Engineer: The target is a bacterial CdiA-CT RNase A domain-containing protein from Gammaproteobacteria: MNPKSHFLERHGAQTSLESQLGRATNGVNPTTGAQQRTPMAATRFDSHRDQLNAIQRAQTIQRQSGGAVTKATIPYGRRIGEGYSKAGPTYGTSSTATVILTPNGQAITAYPVWGR

The starting binder is a 126-residue nanobody: QVQLVESGGGLVQAGGSLRLSCAASGLTSSVLSMAWFRRAPGKEREFVAAIWLKSGSTYYADSVKGRFTISRDHAKNTVSLQMNSLRPEDTAVYYCAAISVAIELDDIREEYVNYWGQGTRVTVSA

Predicted structure:
Amino acid sequence: MNPKSHFLERHGAQTSLESQLGRATNGVNPTTGAQQRTPMAATRFDSHRDQLNAIQRAQTIQRQSGGAVTKATIPYGRRIGEGYSKAGPTYGTSSTATVILTPNGQAITAYPVWGR
Amino acid sequence: QVQLVESGGGLVQAGGSLRLSCAASGLTSSVLSMAWFRRAPGKEREFVAAIWLKSGSTYYADSVKGRFTISRDHAKNTVSLQMNSLRPEDTAVYYCAAISVAIELDDIREEYVNYWGQGTRVTVSA
């Protein structure tokens, strides 16, 4: 599976800020329209290149750490994304990504961390 | 609870060597890497070296690369810093640090450290 295909719809640069606001405010799944039980923080990457780079850096961390790392923090010295906080929701930008991998290095999700 | 105790500091002449040790107790699987930082008189604490606990992979600040070696002893749950070719500018209090965030070793800064030791003093005389 191409790592981009699972989370591109949620966090990819092509997603609208309006759809991210819906996720943050109402917990609406931006693909299906289904109401979730709780709102969640919602962000998108500024570019697909930054998303791919974050995934690749996380895979490197997993290898260098000797395996088993499944959630990696990928800081940048620049803005890489934007979106809305969970509560109230507030617009903000991001310079840090979180990447979640399977134990064998496949990306489950990758997203910019709001306000970080 | 994680506890870190440094030892091995002291006075040494320039060009000499010292070996620092950090005895770690109460480490959980959440601790992923360990590092050494140092604080010279009148300066901020700075990164020196780090190691991934599982793989043993390392990273060094440029100022110590080639002179310092970080290593670990699995059996004793100890991380060490071998310091060779010491210079007066290496004079500092050296701190052991434990990190539970899965972050690249070259991105480690004070704000990512979860646990600190008390420090051990190293003085390098001219």
């Amino acid at each position: 599976m191409n790592p981009k295909s699972h989370f591109l719809e949620r966090h990819g640069a092509q997603t609208s800020l309006e759809s991210q606001l819906g996720r943050a405010t109402n917990g609406v799944n931006p693909t299906t329209g289904a109401q979730q039980r709780t709102p969640m923080a919602a962000t998108r990457f500024d570019s697909h290149r930054d998303q791919l780079n974050a995934i690749q850096r996380a895979q490197t961390i997993q290898r260098q750490s000797g395996g088993a790392v499944t959630k990696a923090t990928i800081p940048y010295g620049r803005r890489i994304g934007e979106g809305y906080s969970k509560a109230g929701p507030t617009y903000g930008t991001s310079s840090t990504a979180t990447v979640i991998l399977t134990p064998n290095g496949q990306a489950i999700t990758a997203y910019p961390v709001w306000g970080r | 609870q994680v506890q870190l105790v440094e030892s091995g500091g002291g006075l040494v002449q320039a060009g000499g060597s010292l070996r620092l040790s950090c005895a770690a107790s109460g480490l959980t699987s959440s601790v992923l890497s360990m590092a050494w930082f140092r604080r010279a008189p009148g300066k901020e604490r700075e990164f020196v070296a780090a190691i991934w606990l599982k793989s043993g992979s390392t990273y060094y600040a440029d100022s110590v690369k080639g002179r310092f070696t970080i290593s670990r002893d699995h059996a004793k749950n100890t991380v060490s810093l071998q310091m060779n070719s010491l210079r007066p500018e290496d004079t500092a209090v050296y701190y052991c640090a434990a990190i539970s965030v899965a972050i690249e070793l070259d991105d480690i800064r004070e704000e990512y450290v979860n646990y600190w030791g008390q420090g051990t003093r190293v003085t390098v005389s001219a």

Where do they meet?

Analyst: The target site spans helix residues Arg57, Ile61, Gln64 and Ser65, the Gly66 to Val69 loop, strand residues Lys71, Ala72, Thr73 and Pro75, and loop residue Arg116. The nanobody starts out engaging it through CDR2 and CDR3. Numbering runs sequentially along each chain, without an antibody scheme. Every structure and binding outcome here is computed, not measured.

Engineer: The starting design is our first reference. Its CDR2 Trp52 rests against target Ile61, Gln64 and Ser65. Where does W52R stand in predicted binding?

Analyst: Behind the reference. The variant has no reliable pose. A flexible, charged arginine probably cannot replace a broad aromatic ring on this helix, so Trp52 stays.

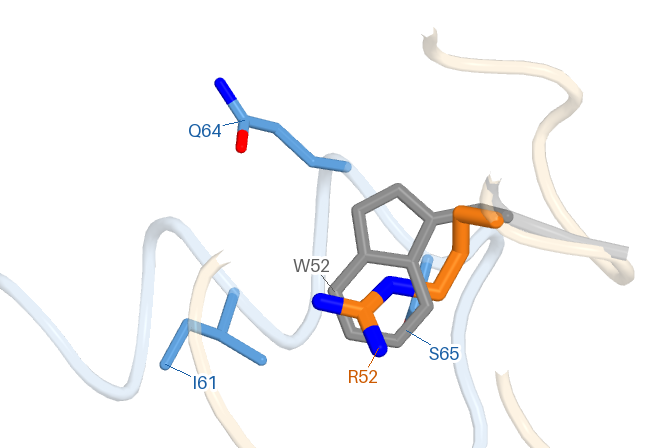
W52R is overlaid on the earlier pose near target Ile61, Gln64 and Ser65, with the old side chain gray, the new one orange and target residues blue. The close-ups each come from a single predicted structure, whose polar contacts are dashed; a bond that most other predictions lack is treated as absent in the text.

Engineer: Binder Ser57 grazes target Gln64, and Val101 in CDR3 leans on target Thr73. In which direction do S57N and V101T together push binding?

Analyst: Upward, by prediction. Asn57 hydrogen-bonds to the Gln64 backbone, while Thr101 keeps the Thr73 contact. The added bond may explain the gain, though this step isolates neither mutation. Both enter the reference.

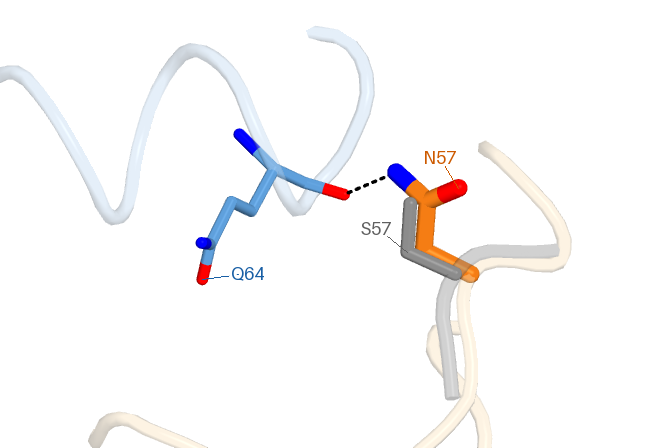
S57N is shown beside target Gln64.

Engineer: Binder Lys54 touches target Gly66 and Ala68 and bonds to the Gly66 backbone, while Asn57 has its Gln64 bond. What is the predicted consequence of K54E with N57Q?

Analyst: None. Glu54 still touches Gly66 and Gln57 touches Gln64, but both hydrogen bonds go, as do contacts from binder Trp52 to target Val69 and binder Ser55 to target Ser65. The contacts don't explain the tie, and the reference stands.

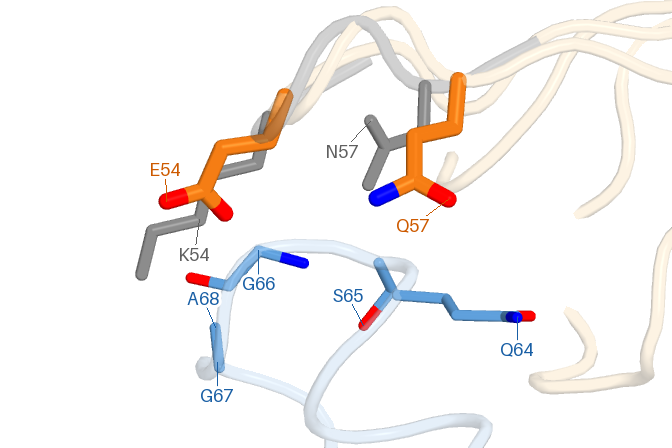
K54E and N57Q are shown along target residues Gln64 to Ala68.

Engineer: Glu104 in CDR3 forms a salt bridge with target Arg57 and lies against target Ile61. Does E104A cost us anything?

Analyst: No, it gains a great deal of predicted binding. Ala104 gives up the salt bridge and keeps the Ile61 contact. Possibly, stripping water from a carboxylate beside that hydrophobic side chain costs more than the bridge repays. E104A carries forward.

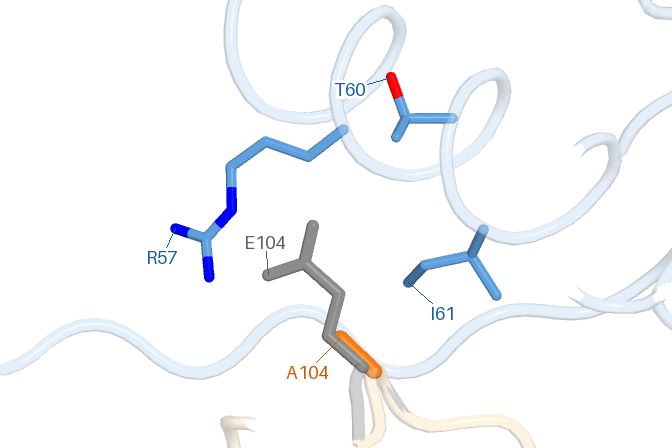
E104A is shown with target Arg57, Thr60 and Ile61.

Engineer: Ala102 in CDR3 touches target Val69 and shares a backbone-to-backbone hydrogen bond with target Thr73. Is A102Y an improvement or a regression?

Analyst: A large predicted regression. Tyrosine reaches target Val69, Ala72 and Thr73, but the backbone bond disappears, and binder Lys54 loses target Ala68. The ring probably wedges the backbones apart. Ala102 stays.

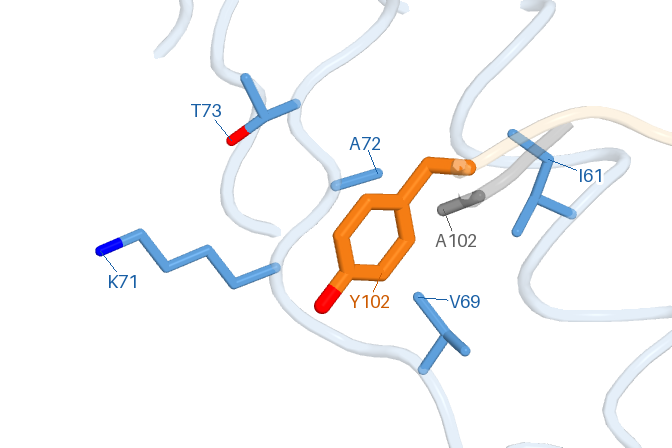
A102Y is shown near target Val69, Ala72 and Thr73, with the old binder overlaid on the new pose.

Engineer: Back to binder Lys54, with its Gly66 backbone bond and its contacts on the target loop. Verdict on K54L?

Analyst: Neutral, as modelled. Leucine covers target Gly66 and Ala68 without the hydrogen bond, which suggests that bond is dispensable. The reference keeps lysine.

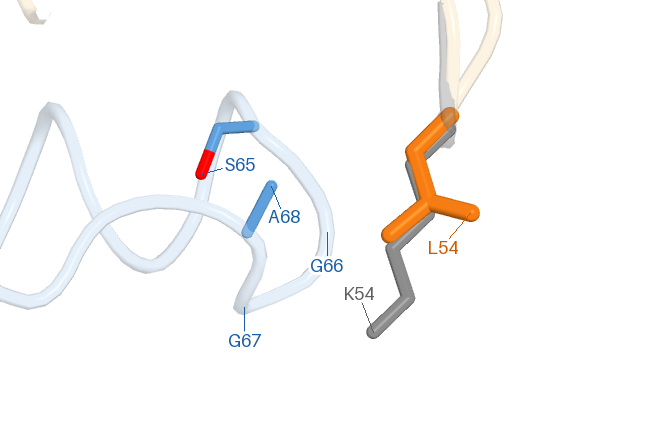
K54L is shown beside target residues Ser65 to Ala68.

Engineer: Ser55 in CDR2 bonds to the target's Gln64 backbone and touches its Ser65. Where does S55T stand?

Analyst: Behind the reference in predicted binding. Threonine keeps both interactions, but binder Lys54 comes away from target Ala68. The extra methyl may nudge CDR2 out of position, so serine remains.

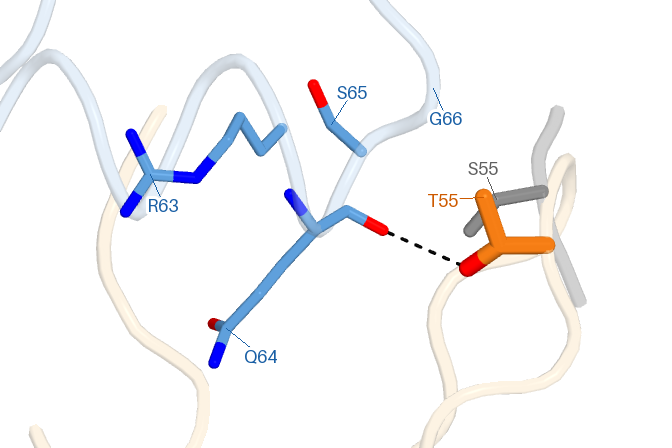
S55T is shown with target residues Arg63 to Gly66.

Engineer: In CDR3, Ile103 sits against target Pro75 and Ala104 against target Ile61. Which way do I103L and A104R push binding?

Analyst: Sharply downward, in the prediction. Leu103 leaves Pro75 and only brushes target Ile61 and Thr73. Arg104 touches Ile61 but brings positive charge close to target Arg57, which loses its salt bridge to binder Asp107. Repulsion and poorer packing are both plausible, and this step cannot separate them. Neither mutation is kept.

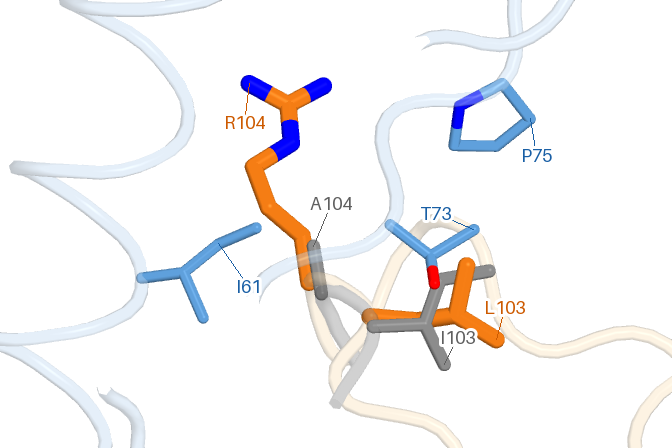
I103L and A104R are shown with target Ile61, Thr73 and Pro75.

Engineer: Binder Trp52 now covers target Val69 as well as Ile61, Gln64 and Ser65. Briefly, what is the consequence of W52R on this reference?

Analyst: A steep predicted decline. Again no dependable pose emerges, suggesting that the gains elsewhere cannot make up for the ring. Trp52 stays.

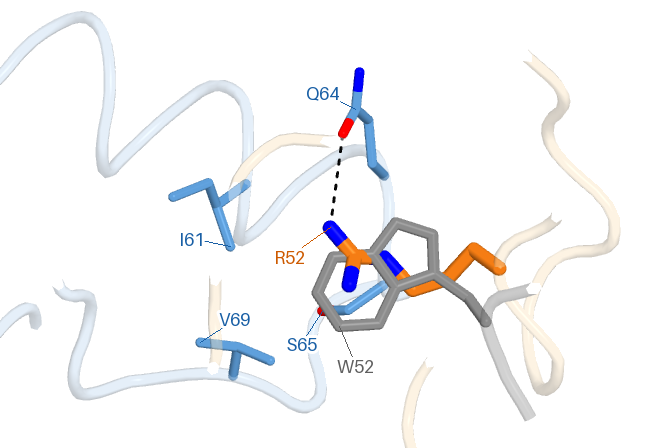
W52R is shown with target Ile61, Gln64, Ser65 and Val69.

Engineer: Binder Ala102 still touches target Val69 and pairs with the target's Thr73 backbone. Does A102G cost us anything?

Analyst: No, predicted binding rises greatly. Gly102 drops the Val69 contact but keeps the backbone bond. Leu32 in CDR1 now reaches target Ala68, and binder Thr101 recovers a Thr73 contact that had lapsed. Removing the methyl probably lets the nanobody settle closer. A102G joins the reference.

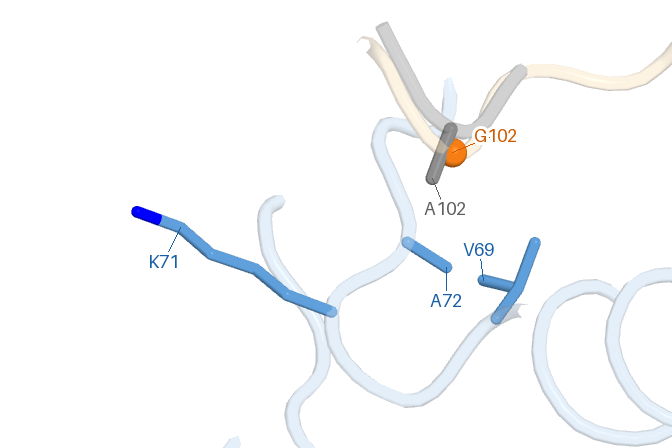
A102G is shown near target Val69, Lys71 and Ala72.

Engineer: Binder Leu32 has that Ala68 contact, and binder Asn57 bonds to the target's Gln64 backbone. Is L32I with N57L an improvement or a regression?

Analyst: Neither; it is predicted to perform on par. Ile32 still meets Ala68, and Leu57 lies against Gln64 without the bond. Packing may stand in for hydrogen bonding here, although the two mutations could offset each other. The reference is unchanged.

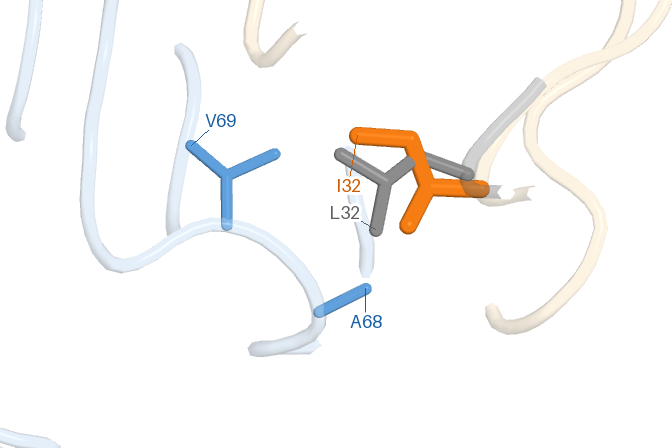
L32I is shown beside target Ala68 and Val69.

Engineer: Binder Gly102 meets the target through its backbone bond with Thr73. Verdict on G102N?

Analyst: Strongly detrimental, by prediction. There is no trustworthy pose to read contacts from. With glycine ahead of alanine, and tyrosine and asparagine both faring badly, the likely explanation is lack of room. Gly102 stays.

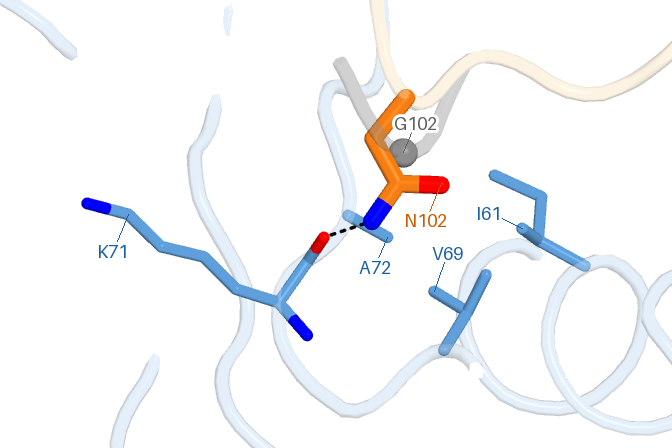
G102N is shown with target Ile61, Val69, Lys71 and Ala72.

Engineer: Binder Thr101 rests on target Thr73. Where does T101E stand?

Analyst: Level with the reference in computed binding. Glu101 hydrogen-bonds to Thr73, apparently an even trade for the packing. Threonine is retained.

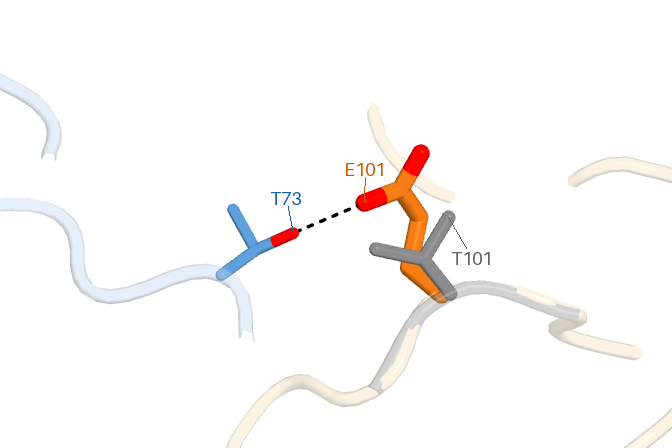
T101E is shown beside target Thr73.

Engineer: Arg109 in CDR3 has no lasting contact with the target. In which direction does R109H push binding?

Analyst: Nowhere; the prediction stays put. Histidine makes no consistent contact either, so the position probably lies outside the working interface. The reference keeps arginine.

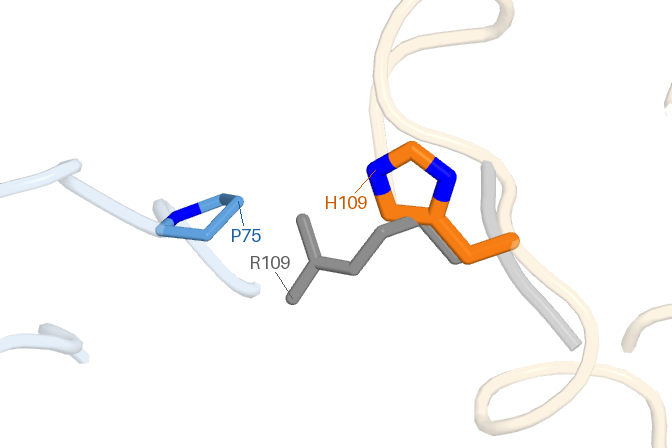
R109H is shown with target Pro75.

Engineer: Take binder Trp52 again, spread over target Ile61, Gln64, Ser65 and Val69. How would you sum up W52N?

Analyst: A large predicted decline. The variant cannot be placed with confidence. Small, neutral asparagine falls short as arginine does, which points to the missing aromatic surface more than to charge. Trp52 remains.

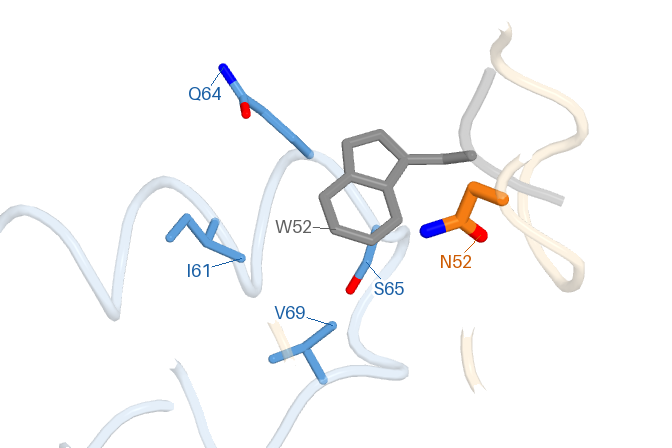
W52N is shown against target Ile61, Gln64, Ser65 and Val69.

Engineer: Trp52 holds that same patch, while Leu105 in CDR3 has no persistent target contact. Does W52R with L105P cost us anything?

Analyst: Yes, much predicted binding is lost, and no reliable pose results. W52R does badly alone, so it could account for this, leaving the proline's effect unknown. Neither is adopted.

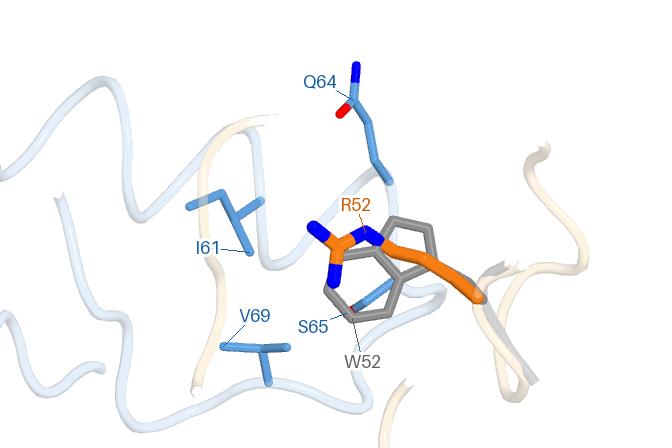
W52R is shown near target Ile61, Gln64, Ser65 and Val69, with the variant overlaid on the earlier pose.

Engineer: Which design comes out best overall?

Analyst: The one carrying S57N, V101T, A102G and E104A. Its predicted binding is far ahead of the starting design's, and its interface is modelled with confidence: QVQLVESGGGLVQAGGSLRLSCAASGLTSSVLSMAWFRRAPGKEREFVAAIWLKSGNTYYADSVKGRFTISRDHAKNTVSLQMNSLRPEDTAVYYCAAISTGIALDDIREEYVNYWGQGTRVTVSA

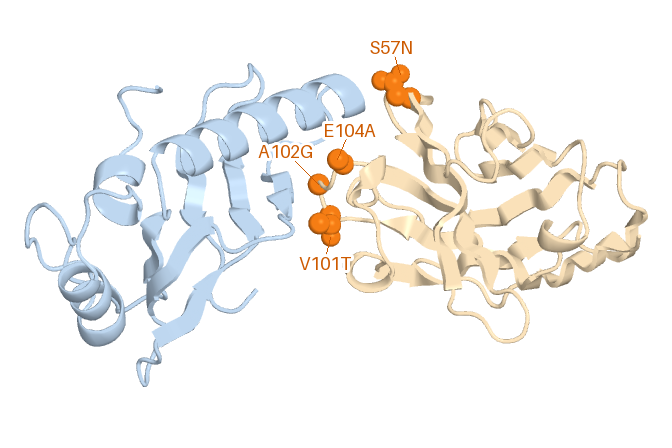
The whole final complex is shown with the target pale blue, the binder pale orange and the side chains that differ from the start as orange spheres.

Engineer: So what does this target want from a binder?

Analyst: In CDR2, the predictions favor tryptophan at 52, covering the target helix and Val69, and serine over threonine at 55, bonded to the target's Gln64 backbone. In CDR3, they favor small residues: glycine at 102 for backbone pairing with target Thr73, and alanine at 104 beside target Ile61. The best design also keeps binder Ile103 on target Pro75 and binder Asp107 bridged to target Arg57, though neither is varied alone.

Binder positions 54, 101 and 109 tolerate the substitutions tried, as 32 and 57 appear to in paired mutations. The predictions argue against replacing Trp52 with polar residues, adding bulk at 102 or 55, and placing a long charged side chain at 104, even one that makes a salt bridge.